Researcher: The target is a phosphoesterase from the TACK group, possibly just one domain of it.

Target sequence: MIGIISDTHDNKDAIMKIVEILNEMDIDLILHAGDHIAPFTVKWMSRFNAKVVGVAGNNDGEIKLLRKFYEDNGWRFEEFLAEIEYKGRRIALTHGTYPRVVEALYKSGLYDIVVYGHTHEVYIGRYNDTRVINPGEACGYLTGRRTIAVYDIDRDEVRIIDL

Starting binder sequence: SERKEELIKEIEEKIKLSGNSLETAIDLLEEILEEAEDALNNSDDEESRKEAEANIDELKMIIEFFKKKEKRFYKQVKALLEELAQ

In silico complex, binder last:
Amino acid sequence: MIGIISDTHDNKDAIMKIVEILNEMDIDLILHAGDHIAPFTVKWMSRFNAKVVGVAGNNDGEIKLLRKFYEDNGWRFEEFLAEIEYKGRRIALTHGTYPRVVEALYKSGLYDIVVYGHTHEVYIGRYNDTRVINPGEACGYLTGRRTIAVYDIDRDEVRIIDL
Amino acid sequence: SERKEELIKEIEEKIKLSGNSLETAIDLLEEILEEAEDALNNSDDEESRKEAEANIDELKMIIEFFKKKEKRFYKQVKALLEELAQ
Repeated sequence: MIGIISDTHDNKDAIMKIVEILNEMDIDLILHAGDHIAPFTVKWMSRFNAKVVGVAGNNDGEIKLLRKFYEDNGWRFEEFLAEIEYKGRRIALTHGTYPRVVEALYKSGLYDIVVYGHTHEVYIGRYNDTRVINPGEACGYLTGRRTIAVYDIDRDEVRIIDL
Repeated sequence: SERKEELIKEIEEKIKLSGNSLETAIDLLEEILEEAEDALNNSDDEESRKEAEANIDELKMIIEFFKKKEKRFYKQVKALLEELAQ
């Protein structure tokens, strides 16, 4: 299964709850759709058992240090778009600062799954054969709701978890 | 020979489908870029203009990513077809 998180915005309590939840599940890949914000939050995420692939969000200012901390954990970080292959499925991971970019990605036919963040709102949808997922905000600062997603790729089932 | 011709057909069809998807992504993104640039040029609000400029910069970086991917894809296609023709 894939863990999907976004918009953690320096919320240590949220990050530590996510670590506890995802480490107790059969998660072997975690996607972070951006807005970490401080690179030191990666040190808290280093407690994850699963590998992490992350992208920068529009509020991530320390890109070089953020990339270094990801790489120190053997993880992958991309500034704008990460393409991942998982169990024969093609995944696009982007922050979605400009929502029309997300639209172009899922309309292209290049991907089976498109994951984004930025809006702080949960979204689970489908365009033709492409699953589209926004896990909502982990931080809870904009909506008051702290959420992550777990995606069962074999069943095409998205589960939203409140922290 | 018959198997070689079948493999060539399979490769060509797979390439055509993948190439079309890359071209679709680039075309959609370039249309979106044109619309965003037109909207920026017609905006008077400085905060809205700065936000739009950041969005346009991200969009250009992603378009460049797909253009590089397309170039690599067709380079690989050409090399593969040349090998099979031997």

Modeller: All structures and binding effects here are computed predictions, not experimental findings.

Researcher: The first mutant has E58K and F66Y in the binder's second helix. E58 rests on target F80, and F66 on target L81, L105, L110 and Y111.

Modeller: Predicted affinity falls, and no reliable pose emerges. A hydroxyl may suit that greasy patch poorly, but the charge reversal could also be responsible.

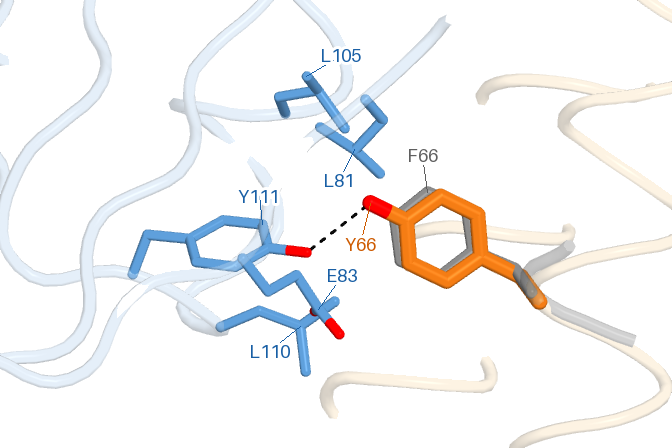
F66Y near target L81, L105, L110 and Y111, with the old side chain gray, the new one orange and target residues blue. Here and below, any dashes link polar atoms that lie close in one sampled model; the text goes by what most predictions agree on, which may be fewer bonds.

Researcher: What about T24H and I62V? T24, in the first helix, grazes target K107 and S108, while I62, in the second, touches target V101.

Modeller: Predicted affinity holds level, so the parent sequence stays. H24 remains peripheral. V62 meets target F80 instead, and binder E58 loses that ring, perhaps an even trade.

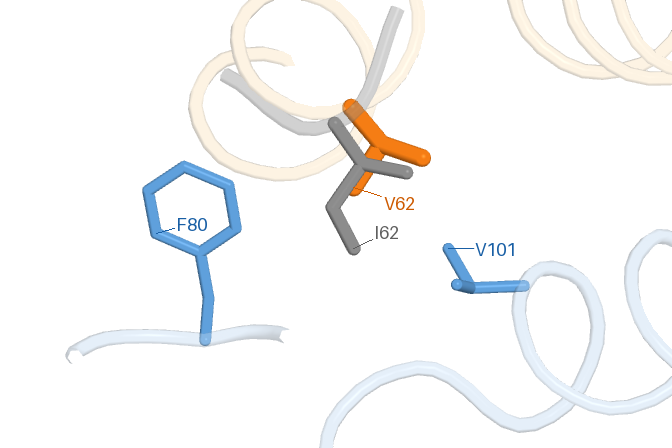
I62V with target F80 and V101.

Researcher: And S21G with N55L? S21 lies against target G109 and L110, and N55 against target Y98.

Modeller: The calculation favors this pair, which becomes the parent sequence. L55 packs against Y98 and makes a backbone hydrogen bond with it, while G21 only skims the target. Binder T24 gains target S108, and E58 gains Y98 as I32 and L59 leave it. Leucine plausibly suits an aromatic face better than asparagine, though the glycine may contribute.

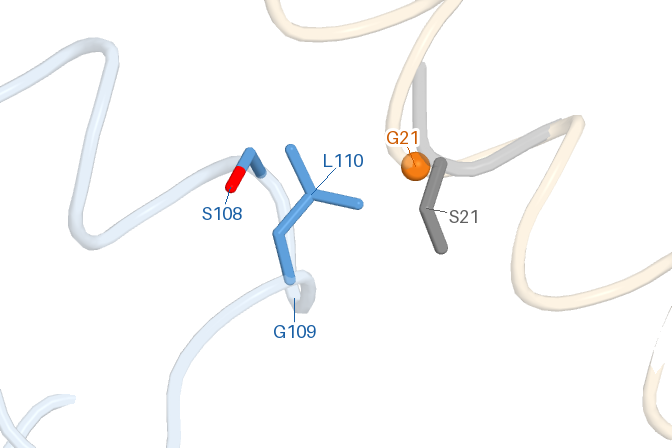
S21G beside target S108, G109 and L110.

Researcher: Next are E35D and L55W. E35 forms a salt bridge with target R100, and L55 holds target Y98.

Modeller: Predicted affinity falls sharply, with no dependable pose. Aspartate may be too short for the bridge, or tryptophan too bulky.

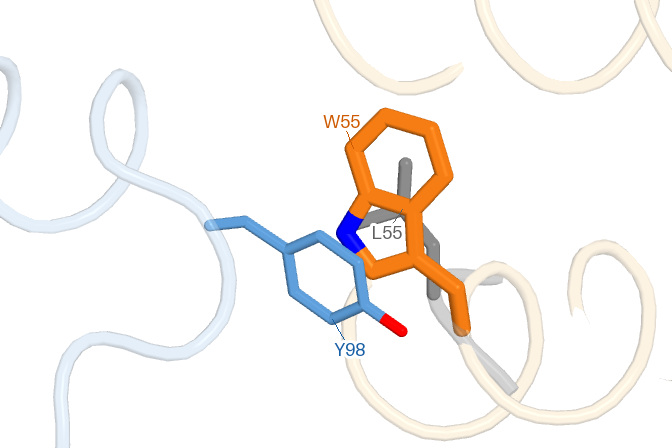
L55W beside target Y98.

Researcher: How about M61A and F66R? M61 touches target F80, and F66 covers the target's leucine patch.

Modeller: The mutant is strongly disfavored by the calculation, and its placement is uncertain. A charge among leucines is a plausible cause, although the swaps aren't separated.

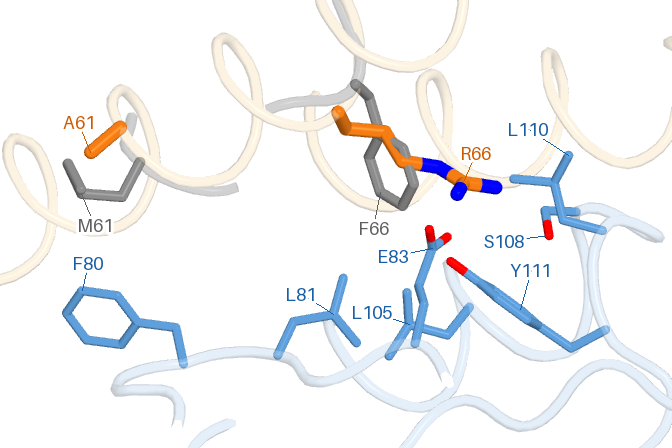
F66R and M61A laid onto the earlier pose, with target F80, L81, L105 and L110.

Researcher: Take L22F, E58W, F65L and K69E. On the target, L22 touches L110, E58 touches F80 and Y98, F65 lies on L81 and E83, and K69 pairs with E83.

Modeller: This is expected to be a weaker binder. The pose shifts: F22 keeps target L110, W58 meets target F80 and V101, and E69 pairs with target R90. L65 hardly reaches the target, and binder L55 loses its hydrogen bond. The new contacts apparently don't repay those losses.

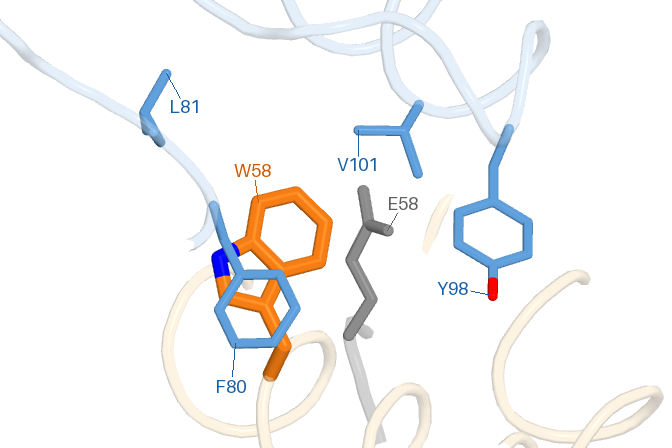
E58W with target F80, L81, Y98 and V101.

Researcher: What do L55Y and D57Y do? L55 sits on target Y98, and D57 has no lasting contact.

Modeller: Predicted affinity rises, and both swaps enter the parent sequence. Y55 keeps the packing and backbone hydrogen bond with Y98, while Y57 reaches target F80. Ring-against-ring packing probably helps, at either site or both.

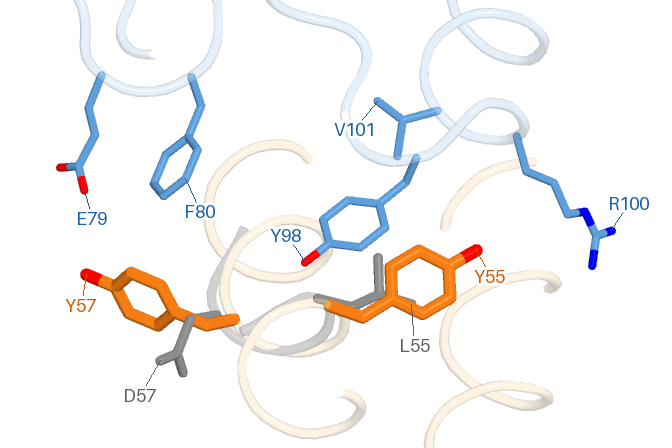
L55Y and D57Y near target F80 and Y98.

Researcher: Consider E35S, Y55H, E58M and K69L. E35 and K69 bridge to target R100 and E83, Y55 holds target Y98, and E58 touches both Y98 and target F80.

Modeller: The set is computed to be very unfavorable, without a trustworthy pose. Neither salt bridge can form, which may matter, but no single swap can be blamed.

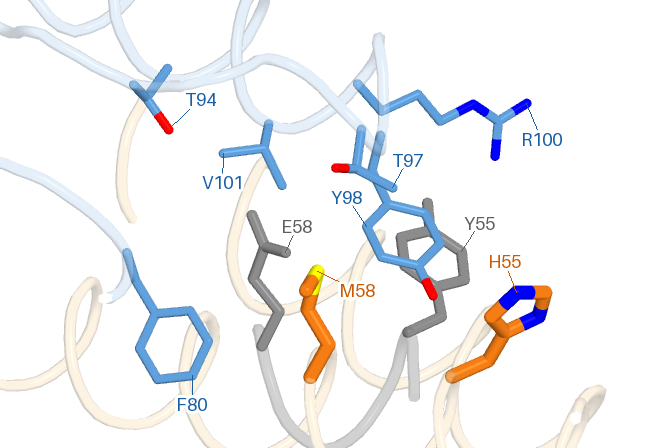
E58M and Y55H near target F80 and Y98.

Researcher: And T24E, L29F, I32N and L59F? On the target, T24 touches S108, L29 touches V101 and A104, I32 touches R100, and L59 brushes V101.

Modeller: Predicted affinity drops steeply, and no convincing pose appears. Larger rings might crowd the target's helix, and asparagine gives up nonpolar surface.

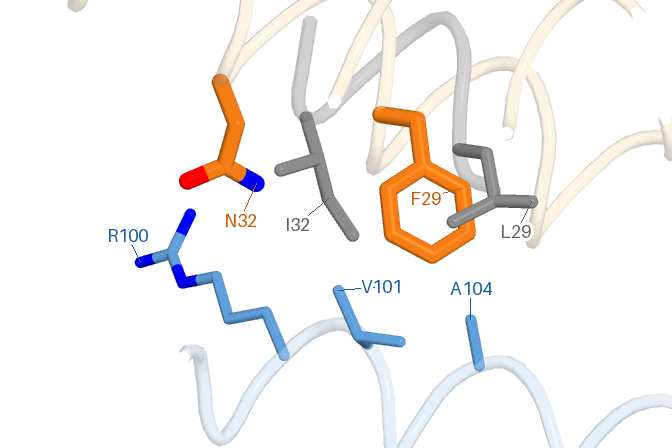
L29F and I32N with target R100, V101 and A104.

Researcher: What of E51D and F66W? E51 grazes target Y98, and F66 sits on the leucine patch.

Modeller: The calculation disfavors them. D51 still grazes Y98. W66 keeps target L105 and L110 and hydrogen-bonds to target Y111, but loses target L81, while binder T24, I62 and K69 shed some packing. The larger ring may fit less well.

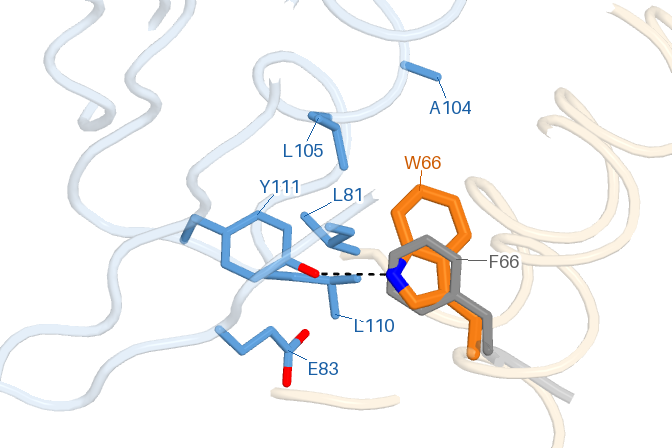
F66W among target L81, L105, L110 and Y111.

Researcher: Then L17K and K69R? L17 has a backbone hydrogen bond with target R90, and K69 pairs with target E83.

Modeller: Predicted affinity is essentially unchanged, so neither is kept. R69 preserves the salt bridge, suggesting either positive side chain serves. K17 loses the hydrogen bond at no evident cost.

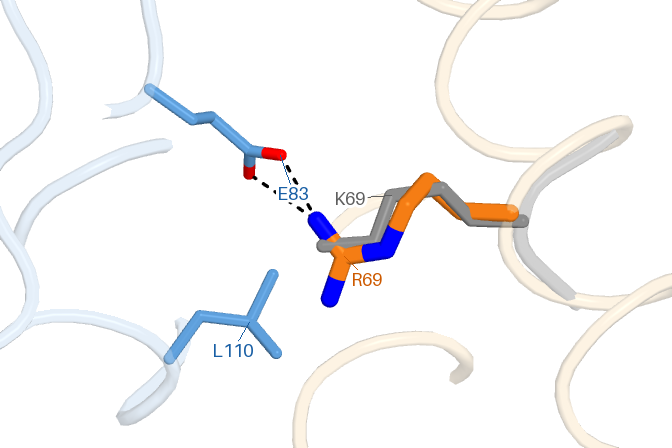
K69R with target E83 and L110.

Researcher: Now Y57F, E58S, F65Y and K69Y. Y57 and E58 touch target F80, E58 also target Y98, F65 target L81 and E83, and K69 pairs with E83.

Modeller: A much weaker binder is expected, and its pose is unresolved. Losing the positive charge at 69 is one candidate cause among several.

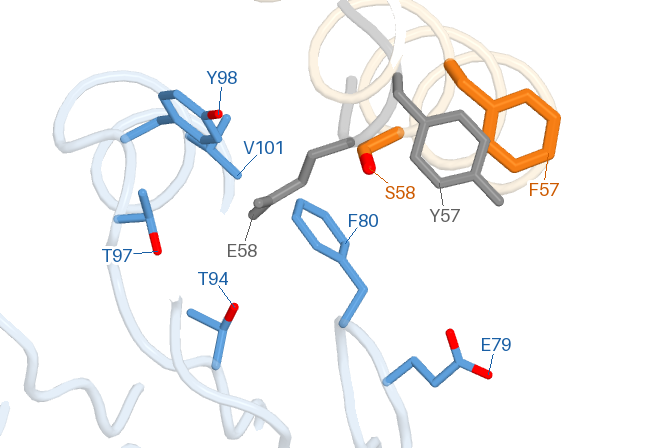
E58S and Y57F near target F80 and Y98.

Researcher: How do S18I, D38A, S48R and M61A fare? S18 skims target L110, D38 and S48 make no steady contact, and M61 touches target F80.

Modeller: They are computed to be favorable, and all join the parent sequence. A61 still touches F80, while I18, A38 and R48 have no steady partner. The contacts don't explain the gain. Still, alanine is tolerated at 61, casting suspicion on F66R in their earlier pairing.

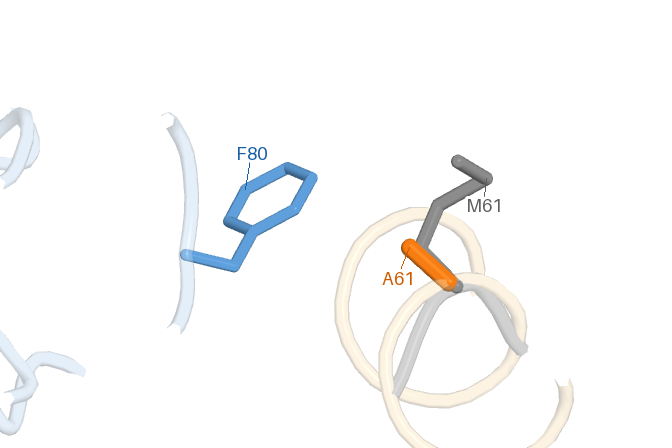
M61A beside target F80.

Researcher: What about A25L with F66R? A25 grazes target S108 and L110, next to the patch under F66.

Modeller: Predicted affinity barely moves, and the parent sequence stands. R66 leaves the patch to pair with target E83, though close to the like-charged target R90. L25 spreads over target A104, L105, S108, L110 and Y111, and binder I62 picks up target L81, apparently replacing the lost packing.

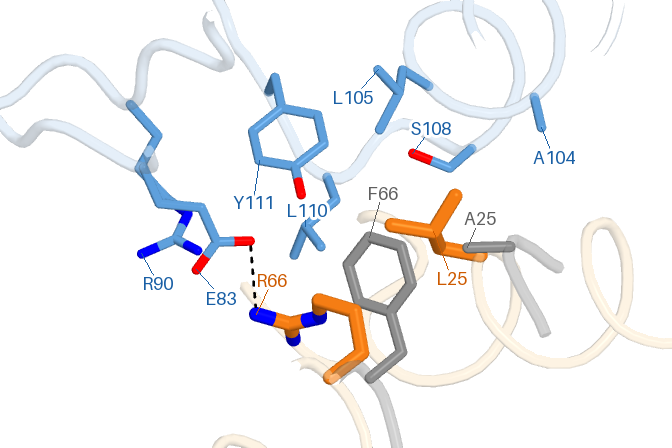
F66R and A25L with target E83, R90, L105, L110 and Y111.

Researcher: And F66R with E51D? Again, F66 covers the patch and E51 brushes target Y98.

Modeller: Here predicted affinity falls a long way. R66 again pairs with target E83, binder I62 reaches target L81, and D51 remains marginal. With alanine at 25, much of the patch is left uncovered. That suggests L25 was compensating, though E51D isn't cleared.

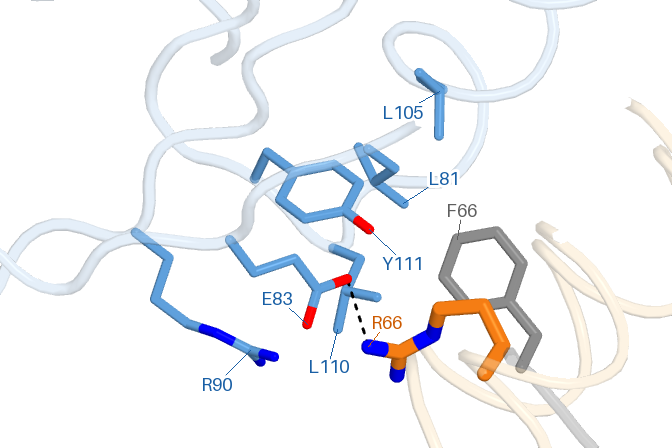
F66R with target L81, E83, L105, L110 and Y111.

Researcher: Take L22S and I32L. L22 rests on target L110, and I32 on target R100.

Modeller: This pair is computed to be unfavorable. L32 keeps R100, but S22 hardly reaches L110, and binder F66 loses target Y111. A small polar residue probably covers the leucine poorly.

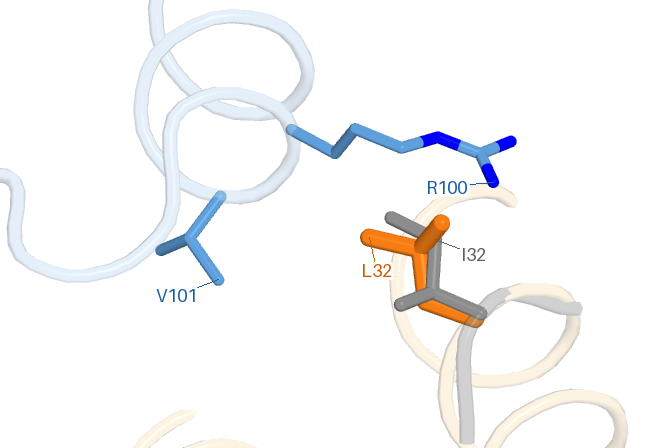
I32L with target R100 and V101.

Researcher: What if I32L comes with A54G? I32 lies along target R100, and A54 skims target Y98.

Modeller: The calculation is indifferent, so the parent sequence remains. Both contacts persist. Leucine seems acceptable at 32, which points to L22S in the previous mutant.

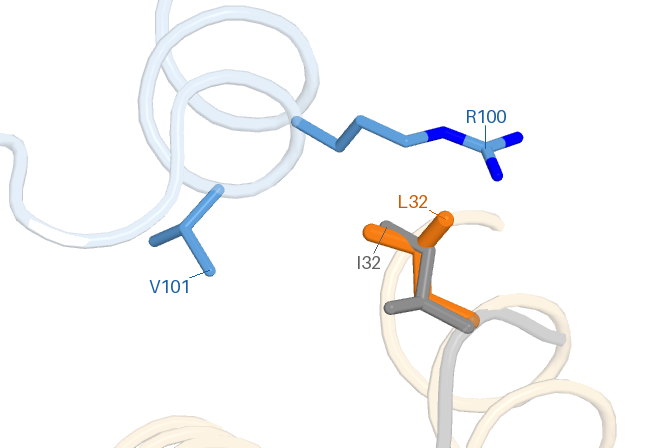
I32L beside target R100 and V101.

Researcher: And I32L, E58M, F65D and F66R? On the target, I32 touches R100, E58 touches F80 and Y98, F65 lies on L81 and E83, and F66 covers the patch.

Modeller: The calculation heavily disfavors this mutant. L32 adds target V101, and M58 keeps its partners. R66 pairs with target E83 and hydrogen-bonds to target Y111, but D65 puts a negative charge beside E83, and binder Y55 loses its hydrogen bond. Repulsion and the loss of both phenylalanines probably outweigh the new bonds.

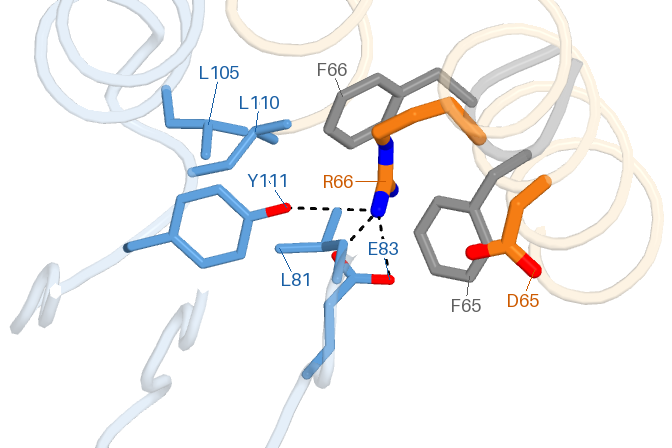
F66R and F65D with target L81, E83, L105, L110 and Y111.

Researcher: Which design comes out best overall?

Modeller: The one carrying S18I, S21G, D38A, S48R, N55Y, D57Y and M61A. It is expected to be a far stronger binder than the start, and its interface is modelled with confidence.

Final sequence: SERKEELIKEIEEKIKLIGNGLETAIDLLEEILEEAEAALNNSDDEERRKEAEAYIYELKAIIEFFKKKEKRFYKQVKALLEELAQ

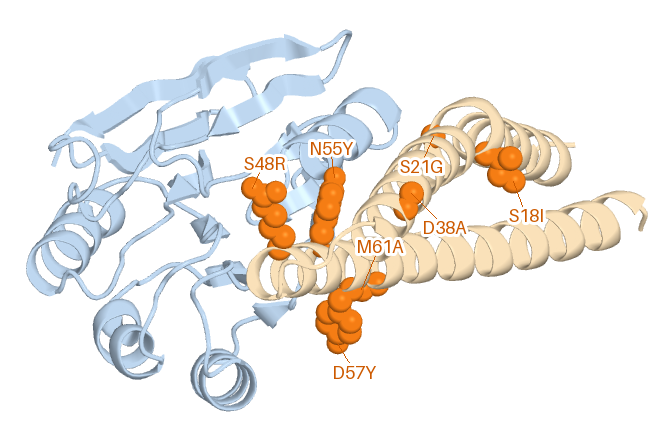
The final complex, with the target pale blue, the binder pale orange and side chains that differ from the start as orange spheres.

Researcher: So what does this target want from a binder?

Modeller: The predictions favor nonpolar cover over target L81, L105, L110 and Y111, supplied by binder F66 with F65 and L22 alongside. Leucine at 25 may stand in for F66. They also favor tyrosines at binder 55 and 57, against target Y98 and F80, while alanine suffices at 61. Binder L28 and L29, with isoleucine or leucine at 32, line the target helix bearing R100, V101 and A104.

For charge, they favor keeping binder E35 opposite target R100, and lysine or arginine at 69 opposite target E83. Mutants giving up either residue's role are all predicted to be weaker, though each has other swaps too. On similarly mixed evidence, avoid serine at 22, aspartate at 65, tryptophan at 55, tyrosine or tryptophan at 66, and arginine at 66 unless another side chain covers the patch.